Scientist: An arginine on a strand of our target, a phage protein, meets a cluster of acidic side chains from a 79-residue minibinder.

The target is: MRYDKSIVFVAESSESHYDADLGEWVESEPKRTDTTANVTDLGTDRSVAIFGTINEGAKVIRTQPLFSVPKWDYIEYRGKTYQLVTERVPQERHSLIVQEVIKDG

The starting binder is: SNAERQDALEFAQDLIDMTHGLMVKELRKQGPGARRQIRALKRARREMLAEAQGMSEDELEKYAETIFNRFARAVKAAQ

Predicted structure:
Amino acid sequence: MRYDKSIVFVAESSESHYDADLGEWVESEPKRTDTTANVTDLGTDRSVAIFGTINEGAKVIRTQPLFSVPKWDYIEYRGKTYQLVTERVPQERHSLIVQEVIKDG
Amino acid sequence: SNAERQDALEFAQDLIDMTHGLMVKELRKQGPGARRQIRALKRARREMLAEAQGMSEDELEKYAETIFNRFARAVKAAQ
């Protein structure tokens, strides 16, 4: 198994910091953690009505052994944003099913 | 290597169990009318775990891409 795809775990901050240039409090920047992982397609098709909340672009991600997955809100991968669907951590590794966050009008 | 095969096997097992759990959770939201579909998922899980044990690393990596659709077909056949 190859762990050769770059992903970013992003944790949004609810904290604020004072911006002296603006003279006001602003939200702190998100914490970003880069790593390499195994990323494959989940292989869904449109005929799977039971998973109406899972899109066709869903991915399966596995982190490297001993990588400590940080607290995170979403994942960035190849210019797209992904949210958690489900995960397992049976043996000090993280396996994740994630799906693309698609803006809906 | 045997370590790389074992890594791929554990990943396939994780994906089988994650997909199984996810699908069972969604079927239960549909109420008691989904019992046949849930039984089909349990059978498919057992068969897939058994199949994975006999696979090489290369086979397991390709197999992982098919797991979701294998479960989806089992549900569809049980409707």

How are replacements in the binder judged?

Colleague: Every structure and outcome is computed, with nothing measured in a lab. Each mutant is compared with the working design, the best so far. That arginine is Arg62, and the binder approaches with helices 1 and 3.

Scientist: In helix 1, Met23 rests against the target's Phe51. What does p.Met23Phe do?

Colleague: Predicted binding is about the same, so methionine stays. The ring also meets Phe51, apparently trading one hydrophobic contact for another.

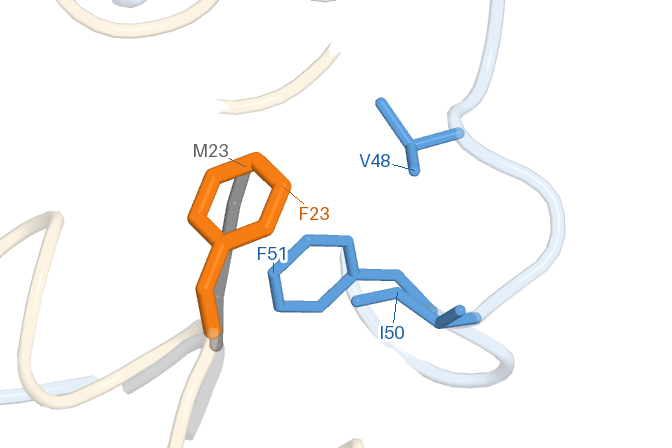
Replacement p.Met23Phe, old side chain gray and new orange, with target Val48, Ile50 and Phe51 in blue. In every panel, a dashed line is a polar contact in that particular model; some don't hold up in repeat predictions, and the text doesn't count them.

Scientist: And p.Phe68Leu in helix 3, where the ring touches target Leu42, Thr44 and Val48?

Colleague: It is a comparable predicted binder, and is not kept. Leucine loses Thr44 but holds the hydrophobic Leu42 and Val48, which may suffice.

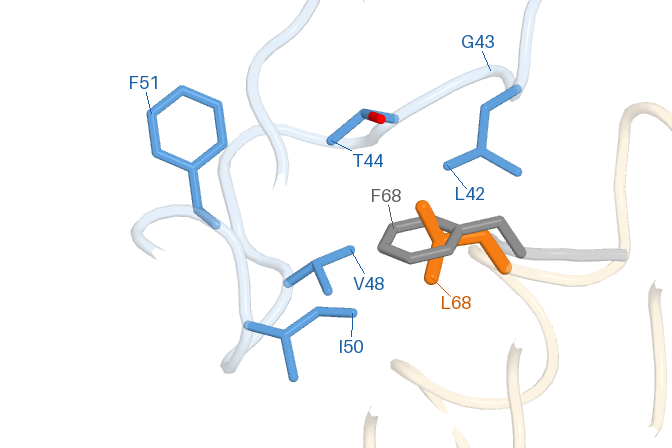
Replacement p.Phe68Leu with target Leu42, Thr44 and Val48.

Scientist: Nearby, Glu65 only grazes target Leu42 and Gly43. What about p.Glu65Ile?

Colleague: That is predicted to impair binding greatly, and is dropped. No reliable placement emerges, and glutamate's sparse contacts don't explain why.

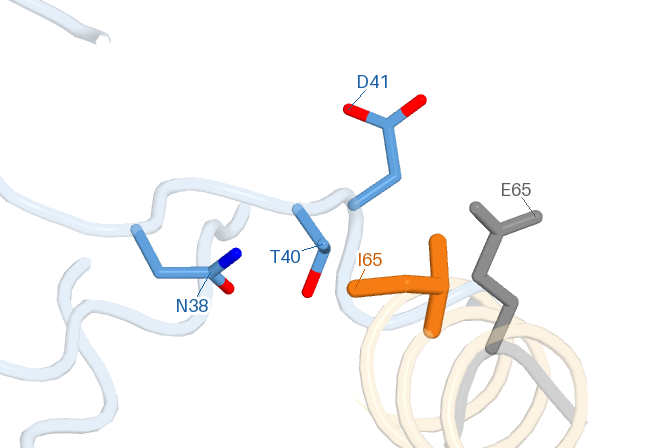
Replacement p.Glu65Ile overlaid on the earlier pose, with target Asn38, Thr40 and Asp41.

Scientist: Phe11 in helix 1 contacts target Met1, Val60 and Arg62, while Lys76 in helix 3 skims Ser47. How does p.Phe11Asp with p.Lys76Tyr fare?

Colleague: It is a poorer predicted binder, so neither stays. Tyr76 hydrogen-bonds to Ser47's backbone. Asp11 forms salt bridges with target Arg62 and Arg93, while binder Asp7 and Glu10 lose theirs to Arg62. The acids may compete, though neither replacement is isolated.

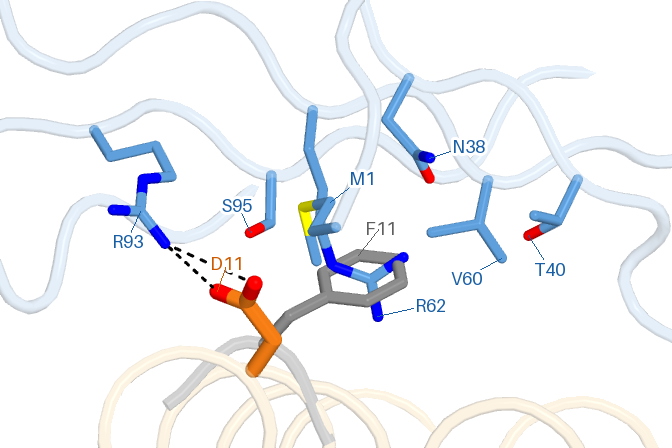
Replacement p.Phe11Asp with target Met1, Arg62 and Arg93.

Scientist: Asp14 in helix 1 bridges target Arg62 and Arg88 and hydrogen-bonds to Ser95. Glu61 in helix 3 hydrogen-bonds to the target's Met1 backbone. What of p.Asp14Tyr with p.Glu61Arg?

Colleague: The pair is predicted to impair binding severely, and is discarded. The pose is uncertain. Losing the charge between the arginines is a plausible cause, but the charge reversal at 61 could contribute.

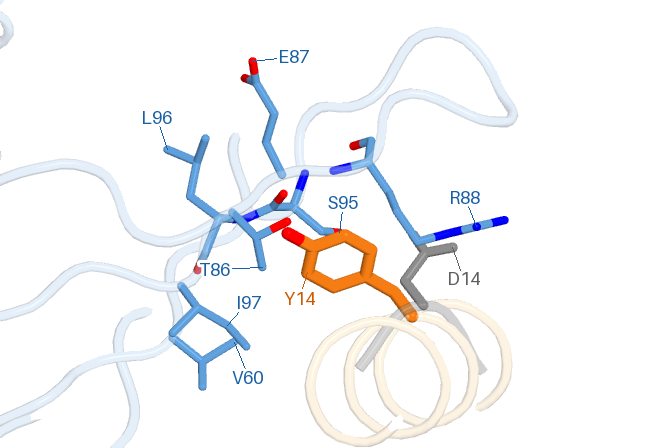
Replacement p.Asp14Tyr overlaid on the earlier pose, with target Arg88 and Ser95.

Scientist: Along helix 1, Met18 lies across target strand residues Thr86 to Arg88 and Ser95 to Ile97, and Glu26 meets Phe51. What about p.Met18Asn with p.Glu26Asp?

Colleague: This is a far poorer predicted binder, also discarded. It has no dependable pose. Shorter side chains might lose packing, but the cause is unresolved.

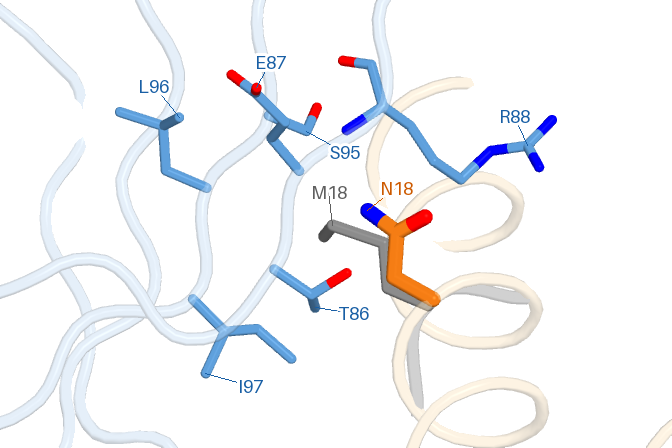
Replacement p.Met18Asn overlaid on the earlier pose, with target Thr86, Arg88 and Ile97.

Scientist: And p.Leu15Ser, where helix 1 leans on target Val60 and Ile97?

Colleague: Predicted binding hardly moves, and leucine stays. Serine only brushes Val60, suggesting that leucine's packing is dispensable here.

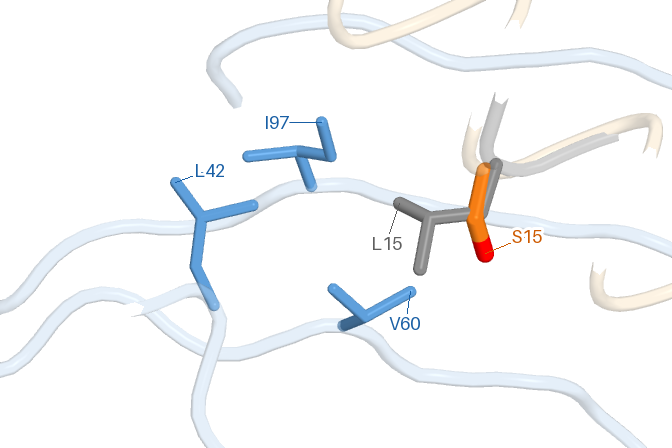
Replacement p.Leu15Ser with target Leu42, Val60 and Ile97.

Scientist: Suppose p.Met18Ser joins p.Glu61Gln, altering that strand contact and the bond to target Met1?

Colleague: The mutant is a similar predicted binder, and is not adopted. Ser18 touches only target Arg88, and Gln61 loses the hydrogen bond. Lost methionine packing alone therefore seems unlikely to explain the asparagine mutant.

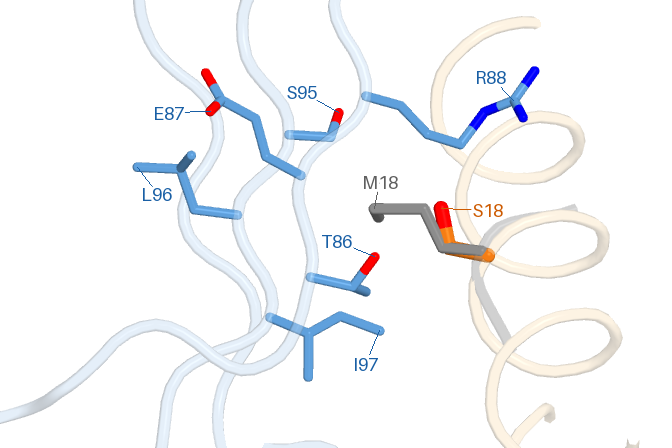
Replacement p.Met18Ser with target Thr86, Arg88 and Ile97.

Scientist: Back at Met23, against target Phe51, what does p.Met23His do?

Colleague: It leaves predicted binding much as it is, so the working design stands. Histidine makes no lasting contact, implying that this position contributes little.

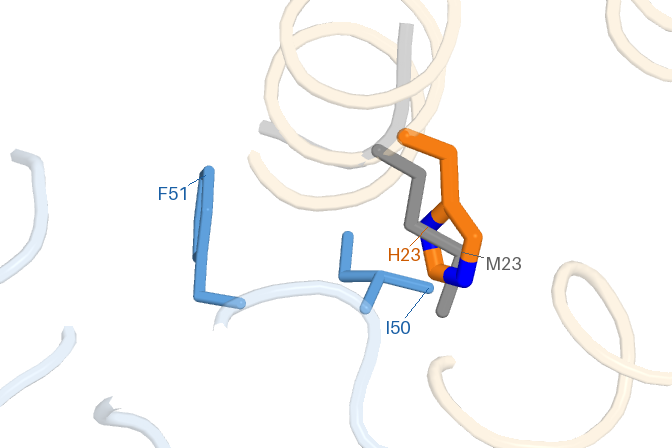
Replacement p.Met23His with target Ile50 and Phe51.

Scientist: In helix 1, Phe11 touches target Met1, Val60 and Arg62, and Asp17 touches Arg88. How about p.Phe11Asn with p.Asp17Glu?

Colleague: Together they are predicted to improve binding, and both enter the working design. Asn11 keeps Met1 and Arg62, and Glu17 still meets Arg88. A neutral amide may suit Arg62's acidic surroundings better than aspartate, or the longer glutamate may suit Arg88, but the credit can't be divided.

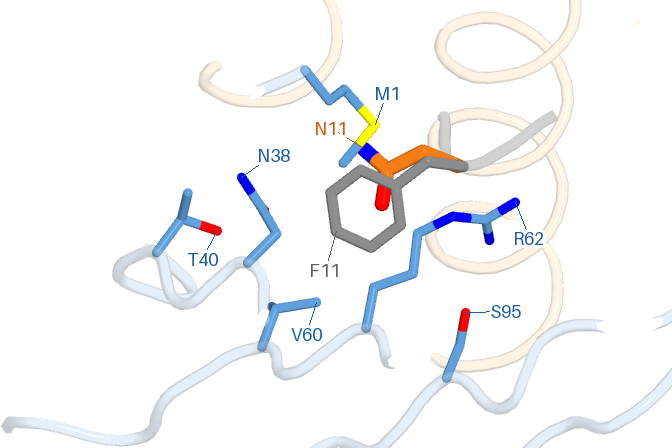
Replacement p.Phe11Asn with target Met1, Val60 and Arg62.

Scientist: With Glu17 now against target Arg88, what about p.Glu17Tyr?

Colleague: No real change in binding is predicted, and glutamate remains. Tyrosine also lies against Arg88, so a negative charge seems optional here.

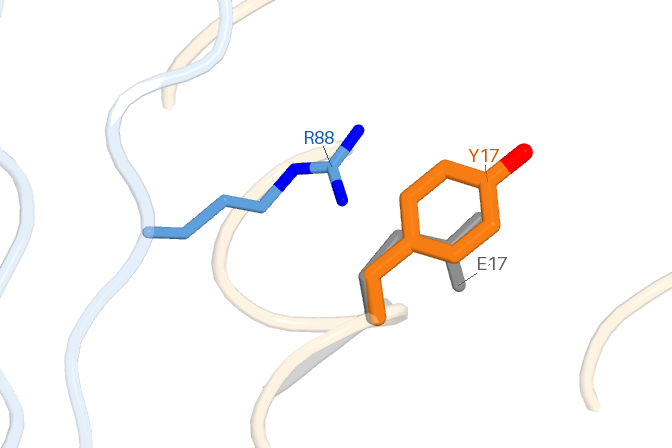
Replacement p.Glu17Tyr with target Arg88.

Scientist: Leu15 still contacts target Val60 and Ile97. And p.Leu15Ile?

Colleague: It is a better predicted binder and becomes the working design. Ile15 keeps only Val60, while binder Ala8 gains target Met1. Since serine makes little difference, isoleucine's branched shape may matter more than hydrophobicity, perhaps by adjusting how the helix sits.

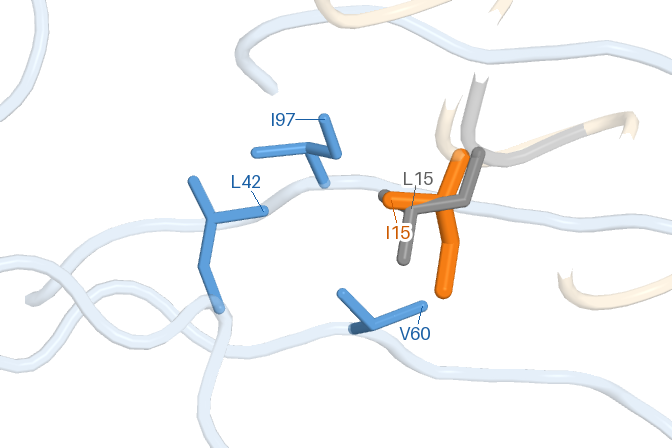
Replacement p.Leu15Ile with target Leu42, Val60 and Ile97.

Scientist: Asp14 pairs with target Arg62 and Arg88, and Glu65 skims target Thr40 to Gly43. What follows from p.Asp14Ala with p.Glu65Tyr?

Colleague: A much poorer predicted binder, which is set aside. It can't be placed reliably. Alanine cannot form salt bridges, but position 65 is sensitive on its own, so either replacement could be responsible.

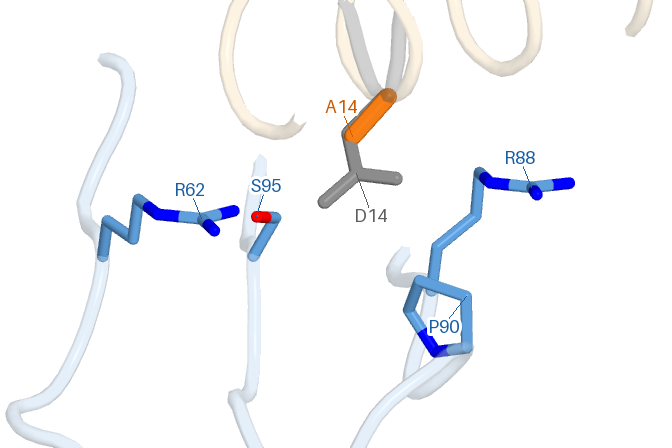
Replacement p.Asp14Ala overlaid on the earlier pose, with target Arg62, Arg88 and Ser95.

Scientist: In helix 3, Phe68 now touches target Leu42, Thr44, Val48 and Ile54, and Val75 meets Phe51. What about p.Phe68Leu with p.Val75Phe?

Colleague: Predicted binding stays level, and neither is kept. Leu68 again holds Leu42 and Val48, while Phe75 merely grazes target Ile50. This patch appears to tolerate different hydrophobic shapes.

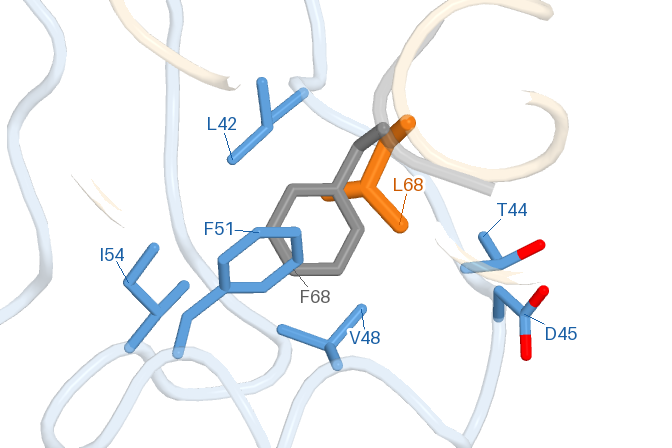
Replacement p.Phe68Leu with target Leu42, Thr44, Val48 and Ile54.

Scientist: And p.Asp14Gln with p.Met18Gln, at the target's arginines and adjoining strands?

Colleague: They are predicted to impair binding sharply, and are dropped. No trustworthy pose results. Glutamine lacks aspartate's charge, which fits the other Asp14 mutants, although position 18 may share the blame.

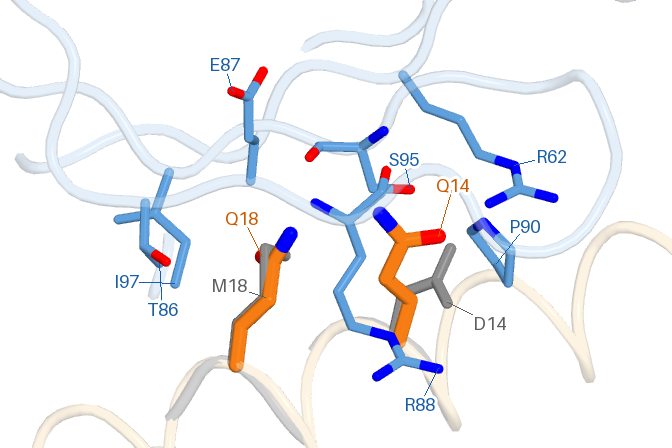
Replacements p.Asp14Gln and p.Met18Gln overlaid on the earlier pose, with target Arg62, Arg88 and Ile97.

Scientist: In helix 1, Glu26 rests on target Phe51, which Leu27 just reaches. What does p.Glu26Asp with p.Leu27Ala do?

Colleague: Binding is predicted to be about equal, so neither carries forward. Asp26 brushes target Phe51 and Gly52, and Ala27 has no steady partner, suggesting that these contacts are peripheral.

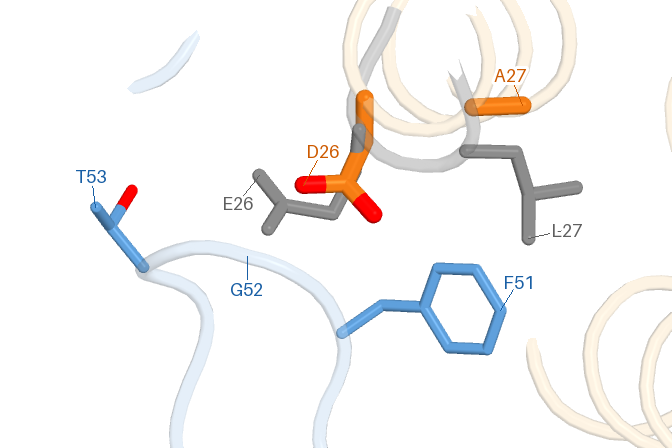
Replacements p.Glu26Asp and p.Leu27Ala with target Phe51, Gly52 and Thr53.

Scientist: Thr19, on the same helix, lightly touches target Leu42 and Ile97. What about p.Thr19Ile?

Colleague: It is an equivalent predicted binder, and threonine stays. Isoleucine settles against Ile97, but that contact apparently adds little.

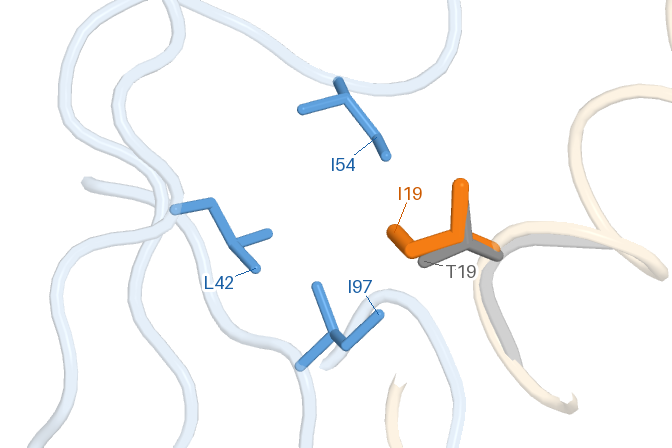
Replacement p.Thr19Ile with target Leu42, Ile54 and Ile97.

Scientist: Which design ranks highest overall?

Colleague: The one carrying p.Phe11Asn, p.Leu15Ile and p.Asp17Glu, a far better predicted binder than the start, with a confidently modelled interface.

Its sequence is: SNAERQDALENAQDIIEMTHGLMVKELRKQGPGARRQIRALKRARREMLAEAQGMSEDELEKYAETIFNRFARAVKAAQ

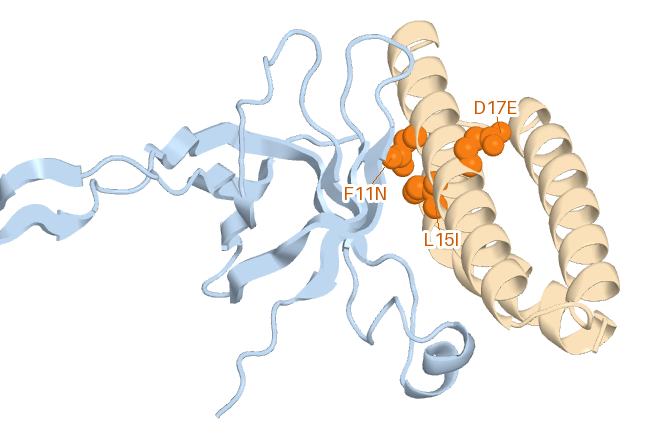
The final complex, target pale blue and binder pale orange, with side chains that differ from the start as orange spheres.

Scientist: So what does this target want from a binder?

Colleague: The predictions favor acids on helix 1 facing the target's arginines: Asp7 with Arg62 and Arg93, Glu10 with Arg62, and Asp14 between Arg62 and Arg88. They also favor isoleucine at 15 against target Val60, and neutral Asn11 together with Glu17, though tyrosine serves equally at 17.

Binder Met18 and Leu22 cover the strands, Phe68 covers target Leu42 and Val48, and binder Met23 and Val75 meet target Phe51. Much of this hydrophobic packing tolerates change, and larger side chains at 19, 23 or 75 bring no predicted gain.

The predictions argue against isoleucine in place of Glu65. They also discourage replacing Asp14, adding an acid at 11 or putting an amide at 18, though those warnings rest on mutants with paired replacements.